Student: The target is an anti-sigma factor antagonist: MEGNILVIQVEEQRVDMVIARRFREMLAEQIKEHPRQIILDLTRASYFDSSALGALVAFLKDIRAYGGHLVLCNLSRSLLALLKLSKLDLLFDIKGSIEEAKSYMKSSVTG

The starting minibinder is: GSIYDFLDIDNGDDFEKFLKKNGLTAEQYAESVFVDSDLFKILSPEEKRLIIKDTAELYSGMFHGLPMSEKKINRMLRIGKRAMEENQ

Here is the predicted structure of the unmutated complex.
């Protein structure tokens, strides 16, 4: 049922300017075969700075460019607060868990 | 401005070029994004001023230049978490 959903787990607790370029490169490599549905699991990530947010937006744009769909999940309260306060949350589909994200993607076939 | 402008910037322009083309400062842009923000509305006047400046710097650091300092990011996180609690 979920055969074409790519789940990417961000391993870093802190994504900041020190690793932001590697982070963006890793994300780009994960989607080079243009998977149609991507879940980014942020369970371990608790801190993003501006360069990390830029990498995240760039990732969204890359996915949209080939018609893919991105869902973020398992955001810490801190990261969610940062996204909501900066209004960047409006760019993303955000769900509470991988299971909610998978369920959402099964019901959202347009896009 | 709308936060969705960031999806259009990938036409080769960065955020600073976008601002110049539209005759805006980063702070003016950030302020325009907050017009209908429920979280922003419940902030104190001092917090509103800080968040506009911090958000403008955050947006700028997403594309070019020096990233926003961790001190300022942590200030945004504290304000945002408190605002989310109060908004519930």

All structures and binding outcomes here are predictions, with no experimental backing.

In the binder's helix 5, I51 rests against target L85. Is I51A expected to enhance or reduce affinity?

Tutor: It is expected to enhance it, so this mutant becomes the incumbent, the design on which further mutations are made. Alanine still reaches target L85, and binder M76 now meets that leucine too. The smaller side chain may let its neighbors settle more closely around it.

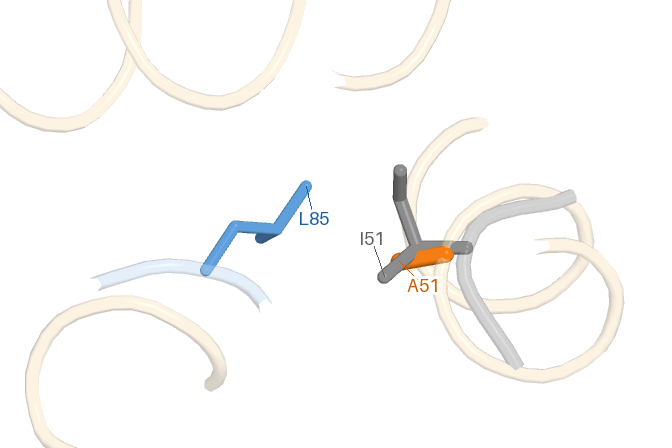
I51A beside target L85, with the old side chain gray, the new one orange and target residues blue. Here and below, any dashes link polar atoms that lie close in one sampled model; the text counts only contacts that most of the models share.

Student: Binder L58, also in helix 5, touches target S50 and L53. True or false: with L58K, predicted binding falls below the incumbent's.

Tutor: True, and by a wide margin, so leucine stays. The mutant has no reliable placement on the target, leaving no contacts to interpret. A plausible cause is the cost of burying a charge near target L53.

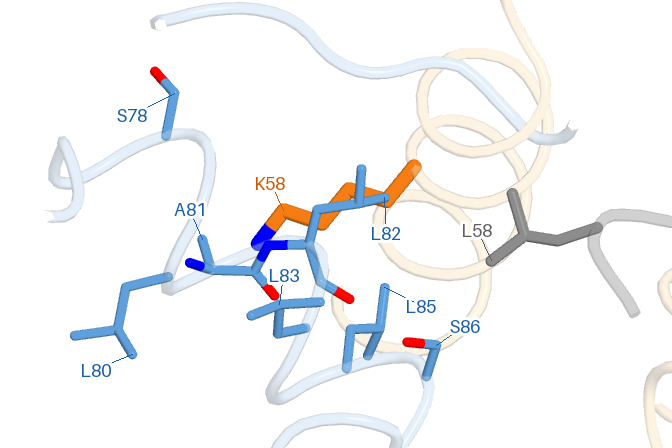
L58K overlaid on the incumbent's pose, with target S78, L82, L85, S86 and nearby residues.

Student: Binder I79, in helix 6, lies against target L85. Is predicted binding lower or higher after I79Y?

Tutor: Neither; it is essentially the same, and isoleucine stays. Tyrosine keeps that contact, while binder S37, L39 and T55 lose theirs with target K87, K84 and S86. The ring seems to fit without adding anything overall.

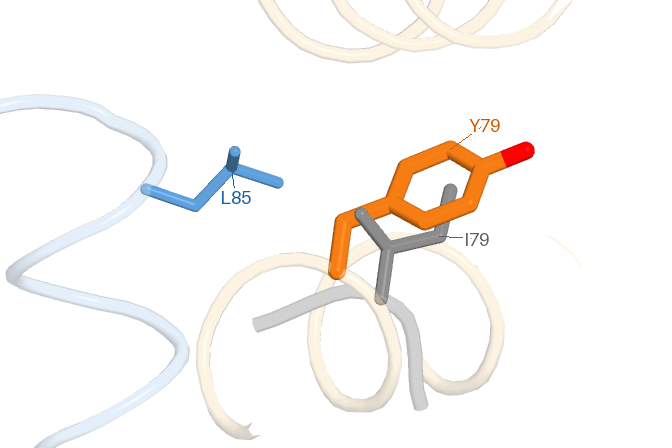
I79Y with target L85.

Student: In binder helix 1, F6 touches target L88, and its backbone hydrogen-bonds to target K61. Tell me whether F6D leaves modelled binding better or worse.

Tutor: Far worse, so the incumbent stands. Aspartate makes no stable contact, and although other contacts form nearby, binder I3 loses target K87, L88 and L90. A charge facing this leucine-rich patch probably displaces the helix.

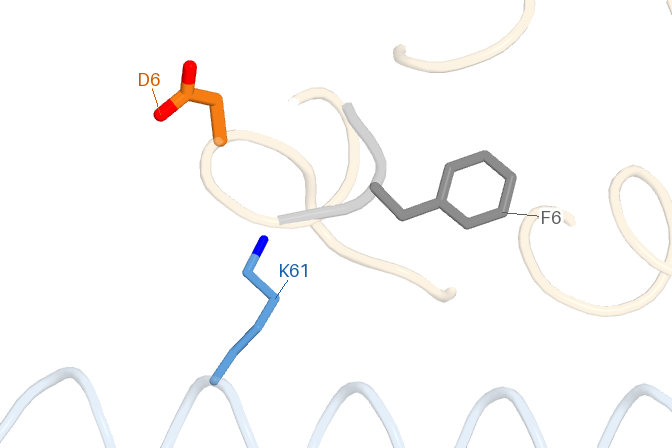
F6D with target K61, the earlier binder overlaid on the new pose.

Student: Binder L77, in helix 6, contacts target S78 and L82. Is L77I expected to be affinity-enhancing or affinity-reducing?

Tutor: Enhancing, by the predictions, and L77I joins I51A in the incumbent. Isoleucine touches the same two residues, so the contacts don't explain the gain. Its different branching may simply fit this surface better.

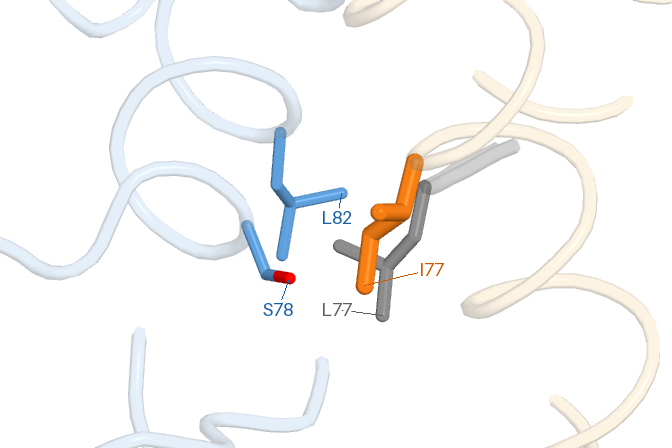
L77I with target S78 and L82.

Student: S37, in a binder loop, leans on target K87. True or false: S37Q is predicted to bind less well than the incumbent.

Tutor: False; it is predicted to bind about as well, and is not carried forward. Glutamine keeps the contact and adds a hydrogen bond to that lysine, perhaps only replacing bonds both groups would make with water.

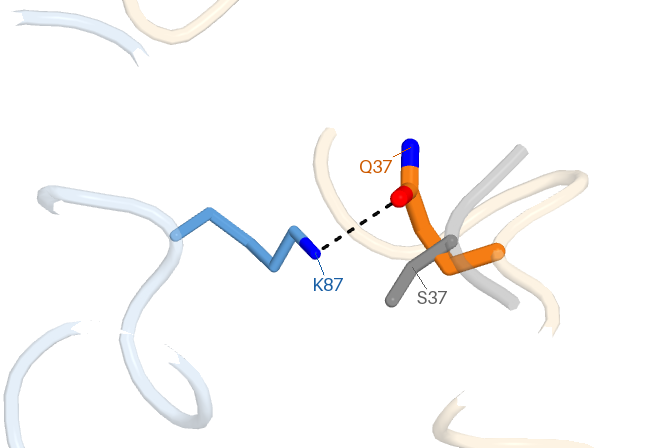
S37Q with target K87.

Student: From binder helix 5, M62 spans target S50, L53, G54, V57 and L88. Is computed binding lower or higher after M62D?

Tutor: Lower, so methionine stays. Aspartate holds none of these steadily, and binder F6 loses target L88, though binder F63 picks up target G54. A short, charged side chain is probably a poor cover for this largely nonpolar surface.

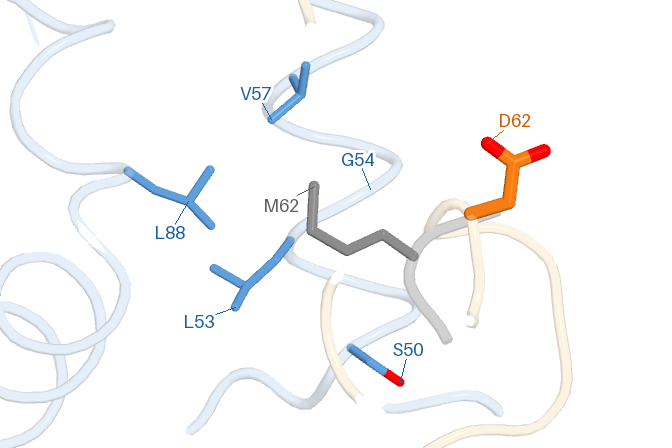
M62D with target S50, L53, G54, V57 and L88.

Student: Back at binder L58, beside target S50 and L53, does L58Y leave predicted binding better or worse?

Tutor: Neither; it looks about equal, and the incumbent stands. Tyrosine keeps both contacts, adds target D49, L82 and L88, and hydrogen-bonds to the backbone of target F48 and D49. The site apparently has room for a ring, though the cost of burying its hydroxyl may offset the extra contacts.

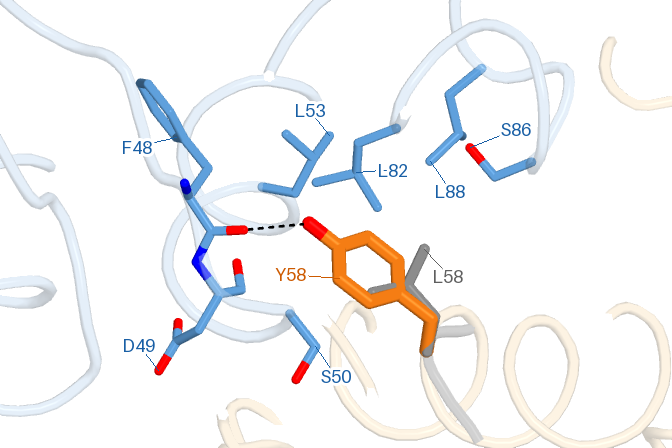
L58Y with target F48, D49, S50, L53, L82, S86 and L88.

Student: Is L58I, at that same site by target S50 and L53, expected to enhance or reduce affinity?

Tutor: It is expected to do neither, so leucine remains. Isoleucine only grazes target S50, L53, L82, S86 and L88, while a backbone hydrogen bond appears between binder L66 and target S51. Taken with tyrosine and lysine, this suggests that staying uncharged matters more here than exact shape.

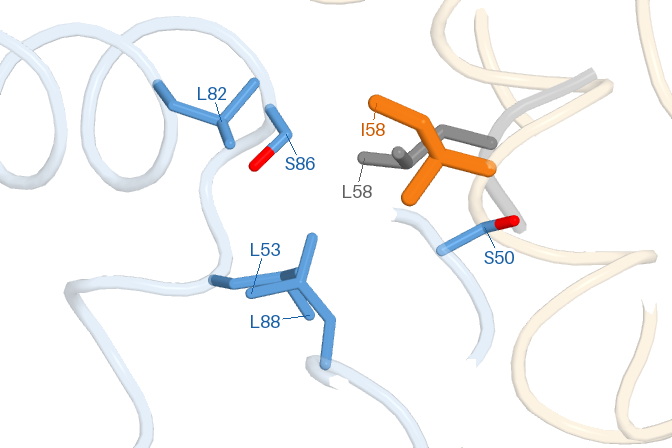
L58I with target S50, L53, L82, S86 and L88.

Student: Binder K81, in helix 6, touches target R77, S78 and A81, hydrogen-bonding to the serine. True or false: K81Y weakens predicted binding.

Tutor: False; it comes out about level, and lysine is kept. Tyrosine touches the same residues without the hydrogen bond, which suggests that bond is dispensable.

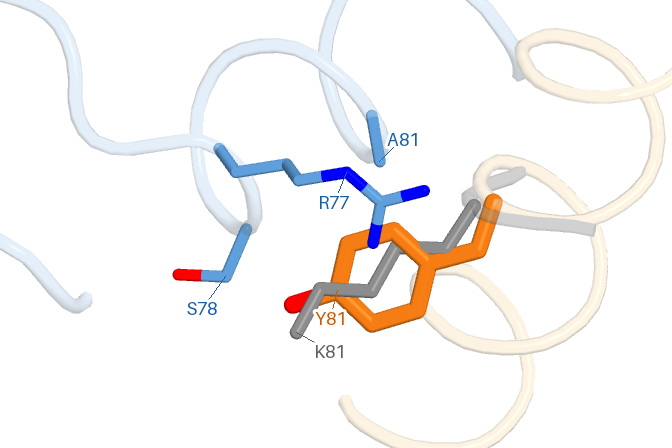
K81Y with target R77, S78 and A81.

Student: Binder F34, in helix 3, meets target K87, and binder P67, in a loop, meets target M17. Is modelled binding lower or higher after F34L and P67A together?

Tutor: Higher, and both enter the incumbent. Leucine keeps target K87 and adds S86, alanine keeps target M17, and binder K81 loses target A81. Leucine may fit more snugly, or the loop may relax without proline, but neither mutation can be credited alone.

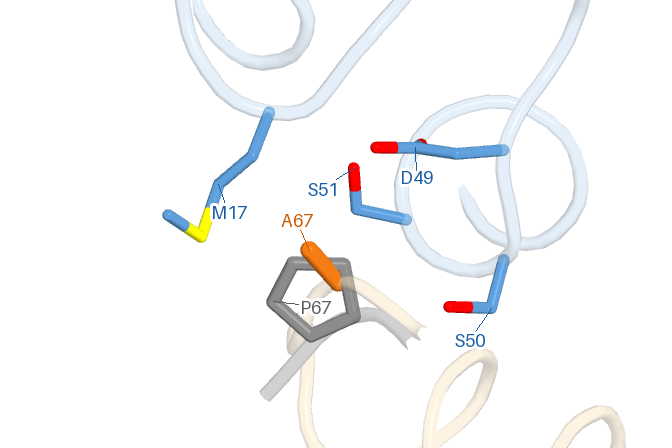
P67A with target M17, D49, S50 and S51.

Student: G61, in binder helix 5, just brushes target S50 and S51. Tell me whether G61R is predicted to bind better or worse than the incumbent.

Tutor: Neither; the two look about equal, so glycine stays. Arginine only skims target S50, and its charge probably remains in water, where it would cost little.

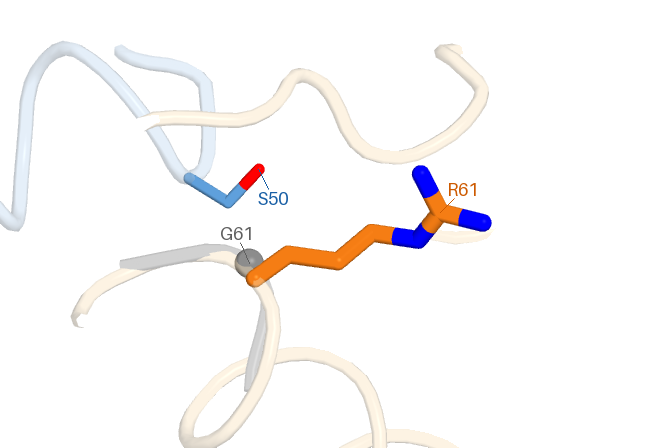
G61R with target S50.

Student: The backbone of binder loop residue I9 hydrogen-bonds to target K61, while binder L34 touches target S86 and K87. Are I9E and L34D together expected to enhance or reduce affinity?

Tutor: They are expected to reduce it sharply, and both are dropped. Glutamate hardly reaches target K61, aspartate sits against target L90 instead, and binder F6 loses target K61 and L88. Trading nonpolar side chains for acids seems to shift the interface, though either mutation could be responsible.

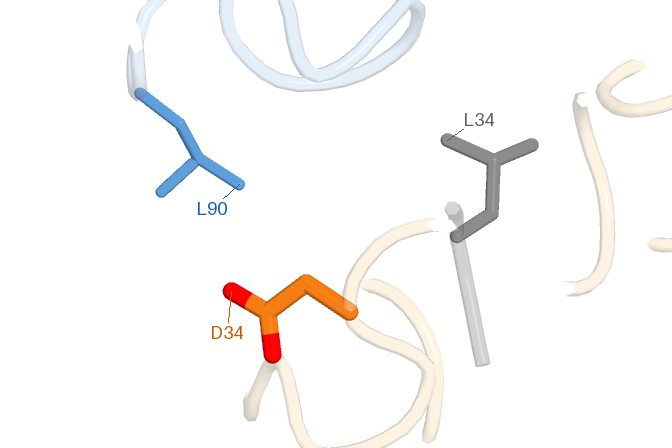
L34D with target L90, the earlier binder overlaid on the new pose.

Student: M68, in a binder loop, hydrogen-bonds through its backbone to target S50. True or false: with M68I, the binder is predicted to hold the target less well.

Tutor: False; predicted binding is about as good, and the incumbent is unchanged. Isoleucine makes the same bond, presumably because a backbone contact depends little on the side chain.

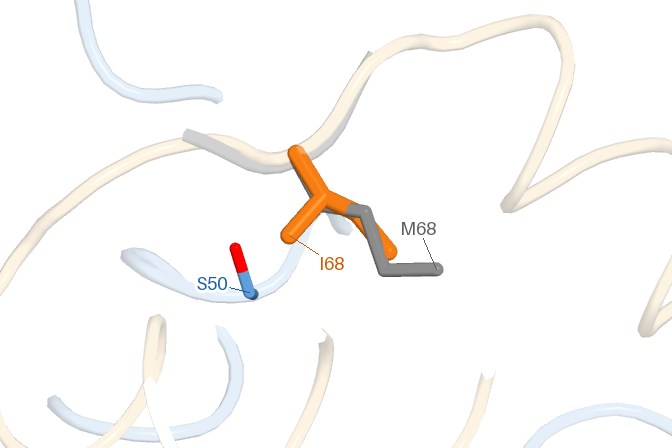
M68I with target S50.

Student: Returning to binder G61 and its faint contact with target S50 and S51, is computed binding lower or higher after G61T?

Tutor: Neither; it is essentially unchanged, and glycine remains. Threonine hydrogen-bonds to target S50, and the backbone bond between binder L66 and target S51 appears again. That bond also accompanies K81Y, G61R and M68I, so it seems to bring little by itself.

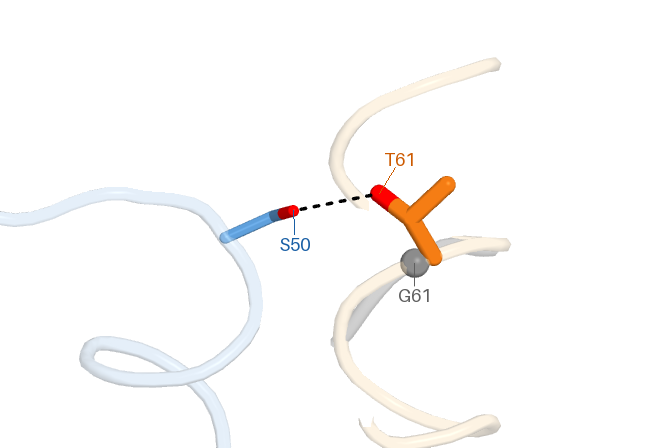
G61T with target S50.

Student: Binder F6 now touches target L88 and L91, with its backbone bonded to target K61. Does F6L leave predicted binding better or worse?

Tutor: Neither; it is roughly equal, so phenylalanine stays. Leucine makes only glancing contact with target K61 and L88, but binder L7 takes over the backbone bond and binder Y59 meets target L88. Neighbors can apparently compensate for a smaller residue that is still nonpolar.

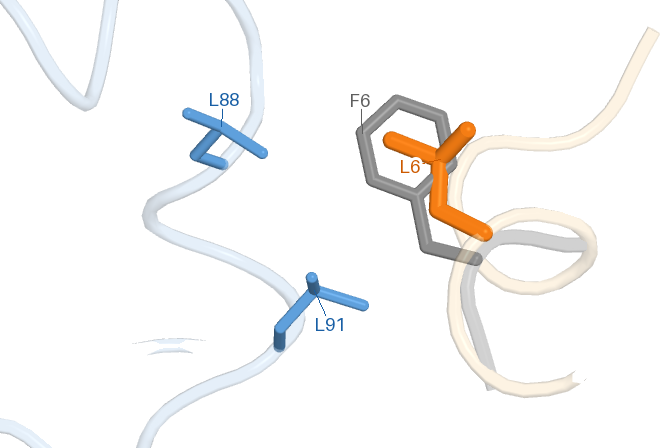
F6L with target L88 and L91.

Student: G65, in a binder loop, lightly touches target M17 and S51. Is G65Y expected to be affinity-enhancing or affinity-reducing?

Tutor: It is expected to be neither, and is not kept. Tyrosine hydrogen-bonds to target R24 and rests on target G54. Losing glycine's backbone freedom may cancel what those contacts offer.

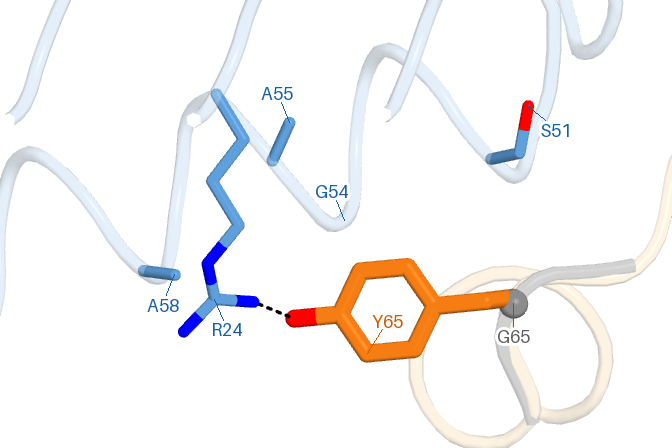
G65Y with target R24, S51, G54, A55 and A58.

Student: Binder F6 engages target K61, L88 and L91, and binder L34 engages target S86 and K87. True or false: F6E with L34E is predicted to bind less well than the incumbent.

Tutor: True, far less well, and neither is kept. Binder E6 finds no steady partner, binder E34 only grazes target L85, S86 and K87, and binder I3 loses target K87, L88 and L90. This echoes F6D, so an acid at position 6 may be enough to explain it, but the pair leaves each mutation's share unknown.

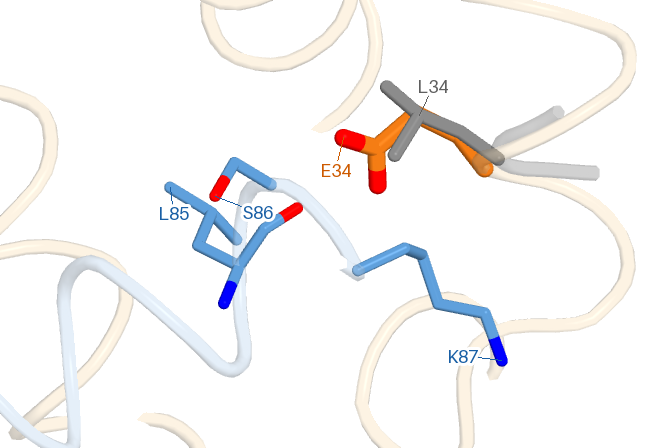
L34E with target L85, S86 and K87.

Student: T55, in binder helix 5, sits against target S86. Is predicted binding lower or higher after T55W?

Tutor: Lower, so threonine stays. Tryptophan touches target L85 and S86 and hydrogen-bonds to the serine, but binder A51 and M76 both lose target L85, and binder F6 loses target L91. The bulky ring probably pushes apart packing that already fits.

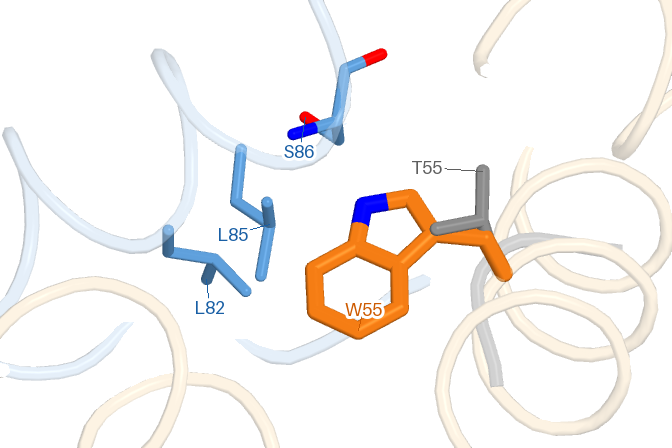
T55W with target L82, L85 and S86.

Student: Which design is best overall?

Tutor: The incumbent carrying F34L, I51A, P67A and L77I. It is predicted to bind far better than the start, with a confidently modelled interface. Its sequence is: GSIYDFLDIDNGDDFEKFLKKNGLTAEQYAESVLVDSDLFKILSPEEKRLAIKDTAELYSGMFHGLAMSEKKINRMIRIGKRAMEENQ

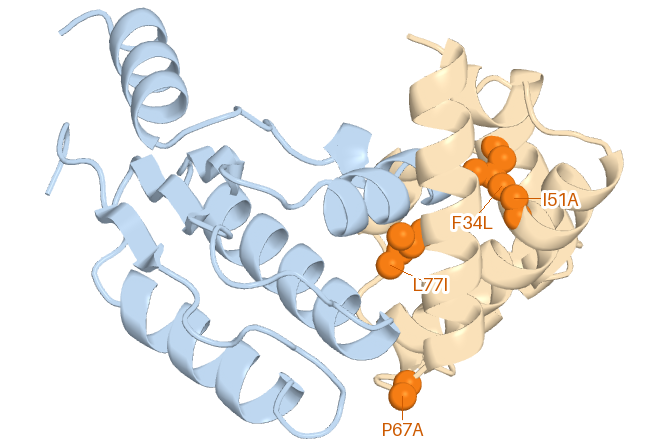
The final complex, with the target pale blue, the binder pale orange and the side chains that differ from the start as orange spheres.

Student: What does this target want from a binder?

Tutor: The predictions favor nonpolar cover for its leucine-rich surface. Binder I3, Y4 and F6 cover target L88, L90 and L91, with phenylalanine or leucine serving at position 6. Binder L58 and M62 cover the area around target L53, where position 58 accepts leucine, isoleucine or tyrosine, and position 62 favors methionine over aspartate.

Along target S78 to K87, they favor modest side chains: alanine at binder position 51, threonine at 55, isoleucine at 77, and leucine at 34, the last judged only together with alanine at 67 across the interface. Salt bridges join binder D10, D36 and E70 to target K61, K87 and R14 respectively, though no mutant tests them.

The predictions disfavor acids at binder positions 6 and 62, lysine at 58 and tryptophan at 55. Acids at 9 and 34 are suspect, but appear only in paired mutations. Extra hydrogen bonds from positions 37, 58, 61 and 65 bring no clear predicted gain, so the favored approach is to keep the nonpolar contacts uncharged and refine their fit with small changes in shape.